Engineer: The target is the BRCT domain of DNA ligase from Trichormus variabilis.

Target sequence: NANLKLVGKTFVITGTLPTLKRDEAKALIQKAGGKITESVSKKTDYLVVGEDAGSKLEKAQTLGIKQLSEAELLKILA

Starting antibody Fv: VH: QVQLVQSGAEVKKPGASVKVSCKAFGYSLTIILIHWVRQAPGQGLEWVGWIDPEDGETNYAQKFQGRVTMTRDTSISTAYMELSRLRSDDTAVYYCARFEYGKLFFAIWGQGTMVTVSS VL: DIQMTQSPSSVSASVGDRVTIACRASESNTELFNWYQQRPGKAPQLLIYAASNLYSGVPSRFSGSGSGTDFTLTINSLQPEDFATYYCQQYGQLTVTFGGGTKLEIK

Computed backbone of the complex, before any changes:
């Protein structure tokens, strides 16, 4: 689909999101053309950060990866 | 109280391996990376690497690549560092350490484990 | 791996003196630069984080500055408890690097 907003972008989700379950957030990102991975790397474009985020937050910060809240993700997808 | 408690001192011969344990108390081991840092007698601090206890991913300083293996057992809240093919210049105190949650500085250190490598 | 050059390796000073310790990183991946104090037989303790932020409980005579690749720790009006070894530390690109250390000795 030529209008997919997240094509070419790689995401990692960490922590508990306020309204979306992890699988729901994954599905929304994938429907928009984004790629979900379980590990943070230099190839990661965004970390979607919820409450009680784990060790992935530390990794993302040291790599300079942009963080998104659930609200910010949903704005992109609107 | 958040605390890291390490295994006791070890004496090894050159060519042997050593495995140091680091048990976490007062928090879930999986919420933050465990780093290992060593210090030879009279020398500075040297980072060895980290393990992510959530998924077991590791990252090692280039100097130790091929000789160090970091593992964990989340059921007993314990991280491990194993160093193989020991040499006399591996004699050092080995620390496990973690950052303050949400910050990027070492706040919690284990008490250190002295590893002596001698003939 | 990033290299850190810390200078001087040792310094002799008197109570009341000002001391400046410098660190240079071989490259700047982030500005995650910290300073630690270590007493003999003890693990390091944080003094300054993110180049210039004073950690809770650390006396105001300690200050940090710098950006990019060049960073400085300054101790104003040395006290007897300040005679220890100091380390800079960078954390970037998933790796940690410490400076070689500066031993601060009483003159």
């Amino acid at each position: 689909n030529a209008n997919l907003k997240l094509v070419g972008k790689t995401f990692v989700i960490t922590g508990t999101l306020p309204t979306l379950k992890r699988d729901e957030a994954k599905a929304l990102i994938q429907k928009a053309g984004g790629k979900i991975t379980e590990s943070v790397s230099k190839k990661t474009d965004y970390l979607v950060v919820g409450e009680d985020a784990g060790s992935k937050l530390e990794k993302a910060q040291t790599l300079g990866i942009k963080q998104l809240s659930e609200a910010e993700l949903l704005k992109i997808l609107a | 109280q958040v605390q890291l408690v390490q295994s006791g001192a070890e004496v090894k011969k050159p060519g042997a391996s050593v495995k140091v344990s680091c048990k976490a108390f007062g928090y879930s081991l999986t919420i933050i990376l465990i780093h290992w840092v060593r210090q030879a007698p009279g020398q500075g601090l040297e980072w060895v690497g980290w393990i992510d206890p959530e998924d077991g991913e590791t990252n090692y300083a280039q100097k130790f690549q091929g000789r160090v293996t970091m593992t964990r057992d989340t059921s007993i809240s314990t991280a491990y560092m194993e160093l193989s093919r020991l040499r006399s210049d591996d004699t050092a105190v080995y620390y496990c350490a973690r950052f303050e949650y949400g910050k990027l500085f070492f706040a919690i250190w284990g008490q250190g484990t002295m590893v002596t490598v001698s003939s | 791996d990033i290299q850190m050059t810390q200078s001087p390796s040792s310094v002799s000073a008197s109570v009341g003196d000002r001391v400046t310790i410098a660190c240079r990183a071989s490259e700047s991946n982030t500005e995650l630069f910290n300073w630690y104090q270590q007493r003999p037989g003890k693990a390091p303790q944080l003094l300054i984080y993110a180049a210039s932020n004073l950690y809770s409980g650390v006396p105001s005579r300690f200050s940090g500055s710098g950006s990019g690749t060049d960073f400085t720790l300054t101790i104003n009006s040395l006290q007897p408890e300040d005679f220890a070894t100091y380390y800079c530390q960078q954390y970037g690109q998933l790796t940690v690097t410490f400076g070689g250390g500066t031993k601060l000795e009483i003159k």

Analyst: All structures and outcomes here are computed predictions, not measurements.

Engineer: Numbering each chain sequentially, what does heavy L33T/D52R with light Y91L do?

Analyst: Predicted binding is weaker. In the starting design, our reference, heavy L33 rests against target S55, E58 and K59, heavy D52 forms a salt bridge with target K59, and light Y91 hydrogen-bonds to target E58. The variant has no reliable pose, but arginine may repel that lysine.

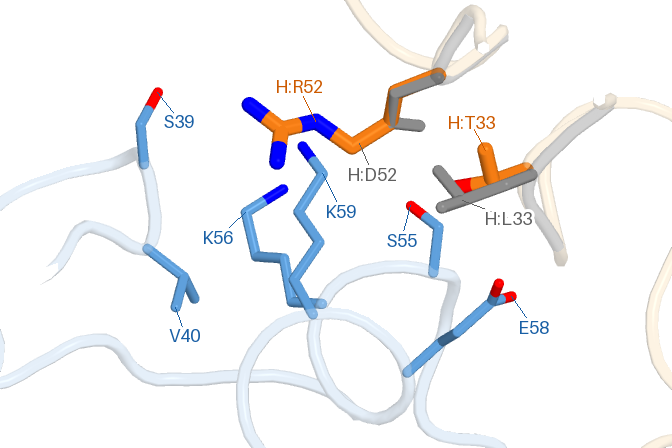
Heavy D52R/L33T laid onto the reference pose, with old side chains gray, new ones orange, and target residues including S55, E58 and K59 blue. Dashes in these pictures mark polar contacts in a single prediction; only those that persist from model to model count as bonds in the text.

Engineer: And heavy L33T/F99H with light L32S?

Analyst: Predicted affinity falls. Heavy L33 and F99 both lie against target E58 in the reference, while light L32 grazes target T62. The replacements are all more polar and may give up that packing, though their placement is uncertain.

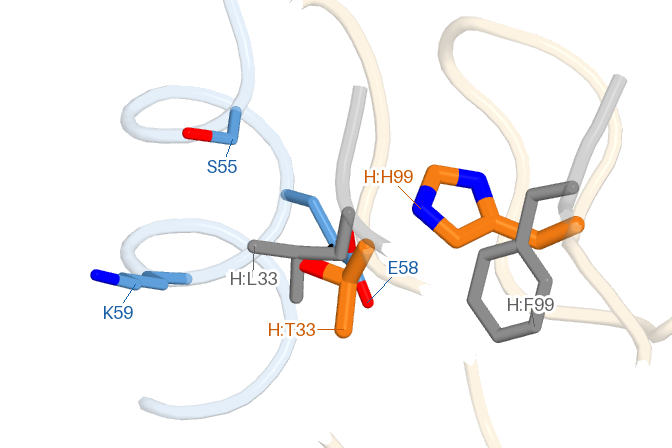
Heavy L33T/F99H beside target S55, E58 and K59.

Engineer: What about heavy L33H/E57D/L104R?

Analyst: This step is predicted to weaken binding. Besides heavy L33, it alters heavy E57, which pairs with target K59, and heavy L104, which covers target E58 and Q61. Losing the leucines may matter, but no dependable pose shows what replaces their contacts.

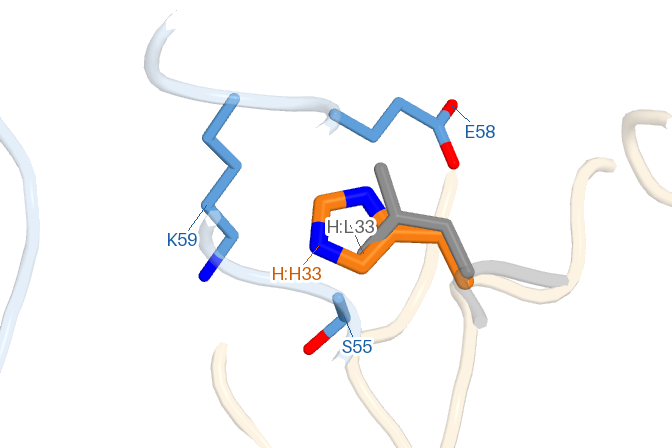
Heavy L33H laid onto the reference pose near target S55, E58 and K59.

Engineer: How does heavy L33D/F99Y with light G92T fare?

Analyst: It is a predicted loss, so the start remains the reference. Light G92 only skims target T62 there. The new contacts are unresolved, but aspartate at heavy 33 would put a negative charge near target E58, a plausible source of repulsion.

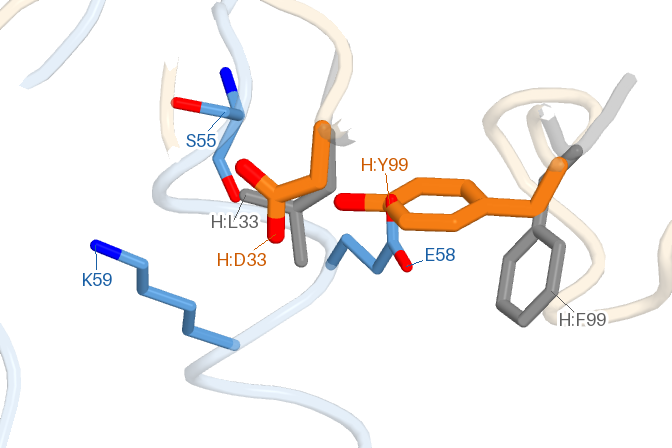
Heavy L33D/F99Y overlaid on the reference pose, with target S55, E58 and K59.

Engineer: What happens with heavy I31Q/I32Y?

Analyst: Predicted binding is much stronger, and this becomes the reference. Heavy 31 keeps its backbone hydrogen bond to target S55, and heavy 32 still makes only glancing contact. Elsewhere, heavy E54 gains a hydrogen bond to target S55, and heavy Y101 reaches target L57. The pair may therefore help by settling neighbouring loops.

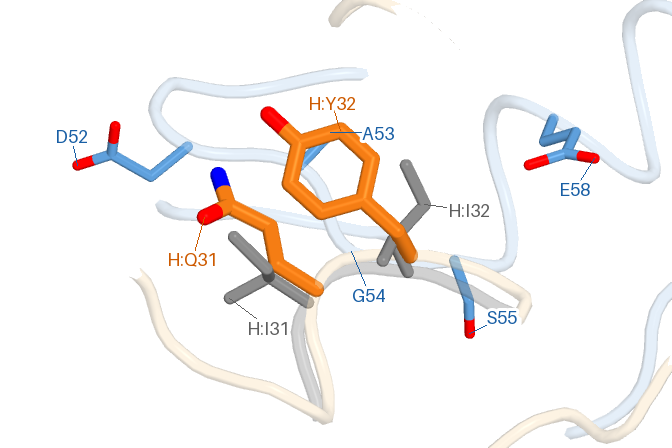
Heavy I31Q/I32Y near target D52, A53, G54, S55 and E58.

Engineer: From there, heavy T30M/D52K?

Analyst: Predicted affinity falls sharply. Heavy T30 is marginal to the interface, whereas heavy D52 hydrogen-bonds to target S55 and pairs with target K59. Reversing that charge is the likelier cause, although the variant cannot be placed with confidence.

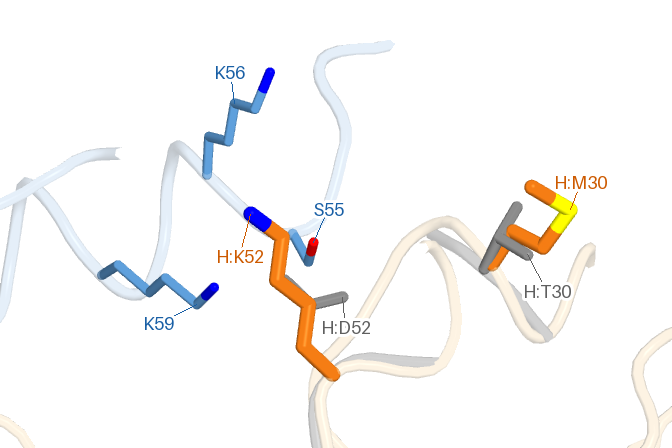
Heavy D52K/T30M laid onto the reference pose by target S55, K56 and K59.

Engineer: What about heavy Y101F with light G92S?

Analyst: That is predicted to destabilize the complex. Phenylalanine lacks the tyrosine hydroxyl, and heavy 101 loses its hydrogen bond to the target A53 backbone, moving from target A53 and L57 onto target D52. Hydrogen bonds from heavy E54 to target S55 and heavy G102 to target Q61 also disappear. Light 92 stays peripheral, suggesting that the hydroxyl helps hold CDR-H3 in place.

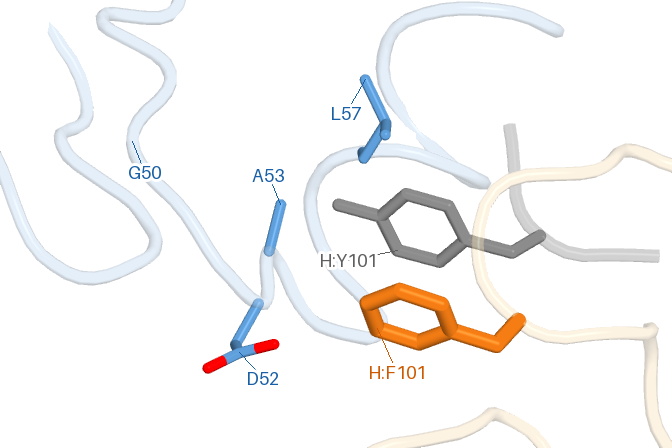
Heavy Y101F with target G50, D52, A53 and L57.

Engineer: And heavy F99L with light L32N?

Analyst: A predicted gain, and both changes carry forward. Heavy L99 meets target E58 as the phenylalanine did, and light 32 still brushes target Q61 and T62. Packing against target T62 passes from light L94 to heavy L104, perhaps because less bulk at heavy 99 lets the loop adjust.

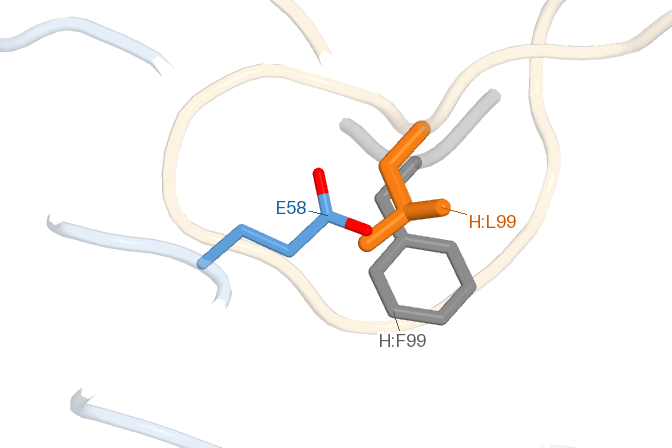
Heavy F99L beside target E58.

Engineer: How about heavy D52K/Y101L with light N32G?

Analyst: Predicted binding is far weaker, and no trustworthy pose emerges. The step removes both the aspartate facing target K59 and the tyrosine bonded to target A53. These probably matter more than the faint contacts of light N32.

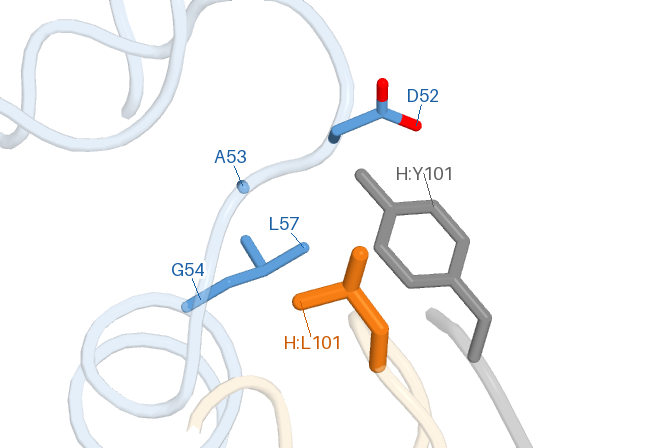
Heavy Y101L overlaid on the reference pose near target D52, A53, G54 and L57.

Engineer: What does heavy Q31L with light L94Q do?

Analyst: It is predicted to weaken binding. The backbone bonds from heavy 31 to target S55 and light 94 to target T62 survive. Light Q94 still touches target L63 but no longer lies against target K59, whose long hydrocarbon stem may suit leucine better.

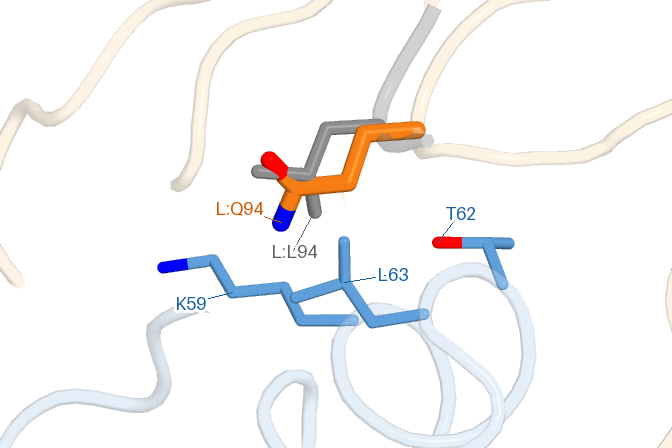
Light L94Q with target K59, T62 and L63.

Engineer: And heavy W50E/D55L?

Analyst: Predicted affinity falls. The heavy W50 ring leans on target K59, whereas glutamate makes no lasting contact. Heavy 55 trades a faint touch on target K59 for others nearby, and heavy E57 gains a hydrogen bond to target S39. That apparently cannot make up for the missing ring.

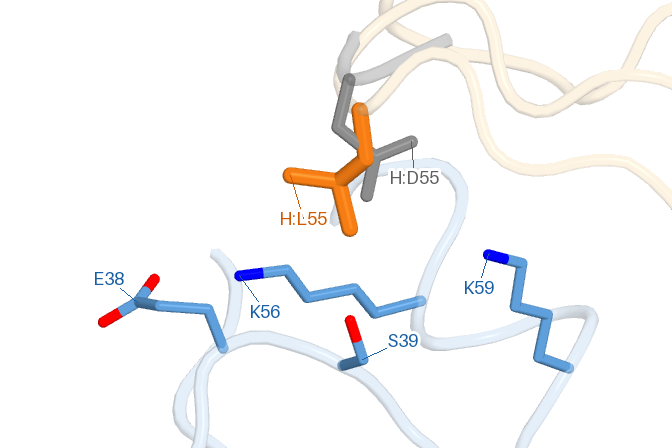
Heavy D55L near target E38, S39, K56 and K59.

Engineer: What about heavy L99P/Y101R with light L94I?

Analyst: The predicted loss is large. Heavy P99 still meets target E58, but heavy R101 loses the tyrosine's hydrogen bond and packing. Light I94 retains only target L63, and neither light 93 nor light 94 keeps its backbone bond to target T62. Both CDR3 loops seem to loosen.

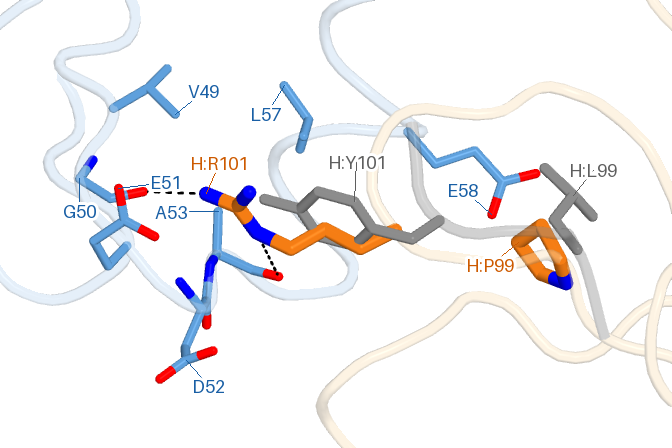
Heavy Y101R/L99P with target residues including D52, A53, L57 and E58.

Engineer: How does heavy E100Q with light Q93N compare?

Analyst: Predicted binding is essentially unchanged, and the reference stays. Heavy 100 has no persistent target contact either way. Light 93 bonds to target T62 backbone to backbone, which presumably lets it tolerate a shorter side chain.

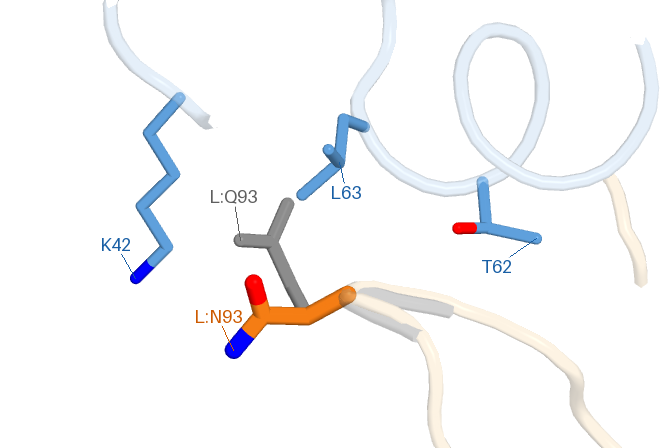
Light Q93N near target K42, T62 and L63.

Engineer: And heavy D52Y/L104Y with light Y91N?

Analyst: This is predicted to destabilize the complex severely. It replaces heavy D52 at target S55 and K59, heavy L104 at target Q61 and T62, and light Y91 at target E58 and T62. With the new pose uncertain, lost charge pairing and crowding are only possible explanations.

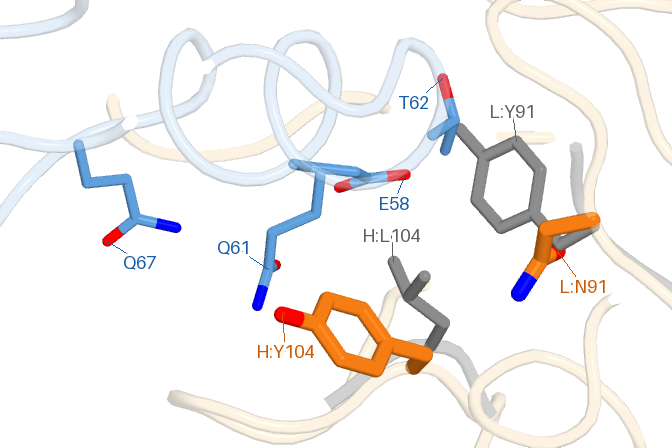
Heavy L104Y and light Y91N laid onto the reference pose by target E58, Q61, T62 and Q67.

Engineer: What comes of heavy E57D/Y101D?

Analyst: Predicted binding is weaker. Heavy D57 preserves the salt bridge to target K59, but heavy D101 lets go of target A53 and L57, and heavy G102 loses its bond to target Q61. A short, charged side chain seems a poor substitute for the tyrosine.

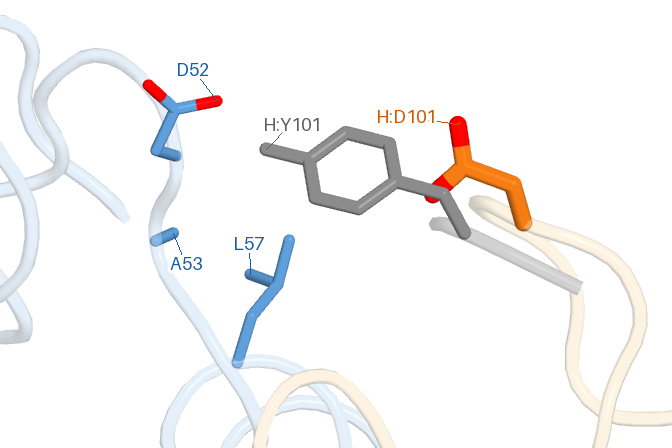
Heavy Y101D with target D52, A53 and L57.

Engineer: What about heavy D52E with light L94F?

Analyst: Predicted affinity falls. Both positions keep their partners, and heavy E52 and E54 add salt bridges to target K56. Light Q93 exchanges its backbone-to-backbone bond with target T62 for packing against target L63. That may be costly, but the contacts do not clearly explain the result.

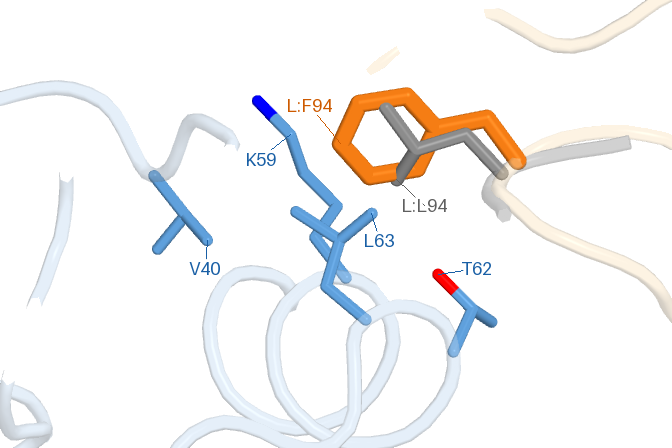
Light L94F beside target V40, K59, T62 and L63.

Engineer: And heavy Q31S/E54D/L99V?

Analyst: This step is predicted to strengthen binding and becomes the reference. Heavy S31 keeps the backbone bond to target S55, heavy D54 stays peripheral, and heavy V99 still meets target E58. That glutamate gains a backbone hydrogen bond from heavy L33 and packing from heavy L104, so the shorter side chains may permit a closer fit.

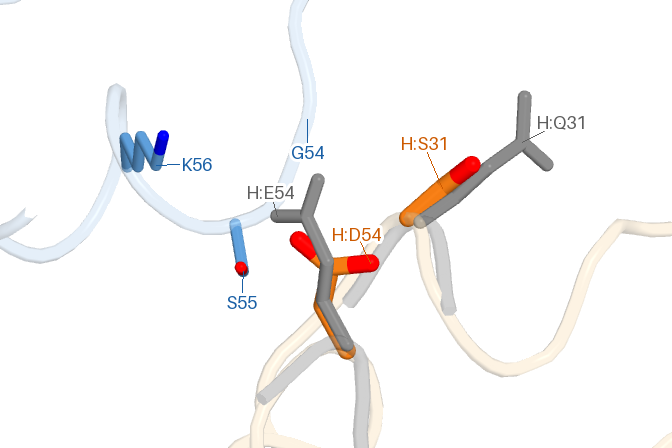
Heavy Q31S/E54D near target G54, S55 and K56.

Engineer: Which design ranks best overall?

Analyst: The one carrying heavy I31S/I32Y/E54D/F99V and light L32N, whose predicted binding is much stronger than the start's.

Its sequence: VH: QVQLVQSGAEVKKPGASVKVSCKAFGYSLTSYLIHWVRQAPGQGLEWVGWIDPDDGETNYAQKFQGRVTMTRDTSISTAYMELSRLRSDDTAVYYCARVEYGKLFFAIWGQGTMVTVSS VL: DIQMTQSPSSVSASVGDRVTIACRASESNTENFNWYQQRPGKAPQLLIYAASNLYSGVPSRFSGSGSGTDFTLTINSLQPEDFATYYCQQYGQLTVTFGGGTKLEIK

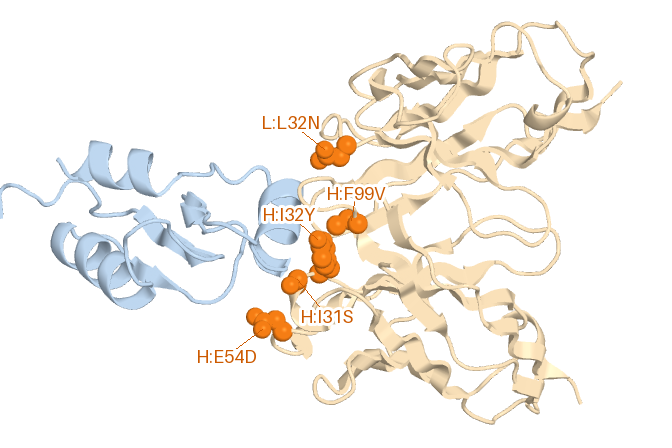
The whole final complex, with the target pale blue, the binder pale orange and side chains that differ from the start as orange spheres.

Engineer: What does this target want from a binder?

Analyst: The predictions favor a close fit around the target's largely helical stretch from S55 to L63. For target K59, they favor acids at heavy 52 and 57 to pair with its charge, with heavy W50, heavy L33 and light L94 packed around it. Target E58 takes hydrogen bonds from heavy H35, light Y91 and the heavy L33 backbone, amid aliphatic side chains at heavy 33, 99 and 104. Tyrosine at heavy 101 offers target A53 and L57 a ring to rest against, plus a hydrogen bond to the target backbone. Backbone bonds from heavy 31, heavy 102, and light 93 and 94 complete the interface.

The predicted gains preserve this core and come with tyrosine at heavy 32, a polar residue at heavy 31, and leucine or valine at heavy 99, though no change is isolated from its companions. The predictions disfavor variants with polar residues at heavy 33, replacements for heavy W50, heavy Y101, light Y91 or light L94, and substitutes for heavy D52, especially positive or aromatic ones.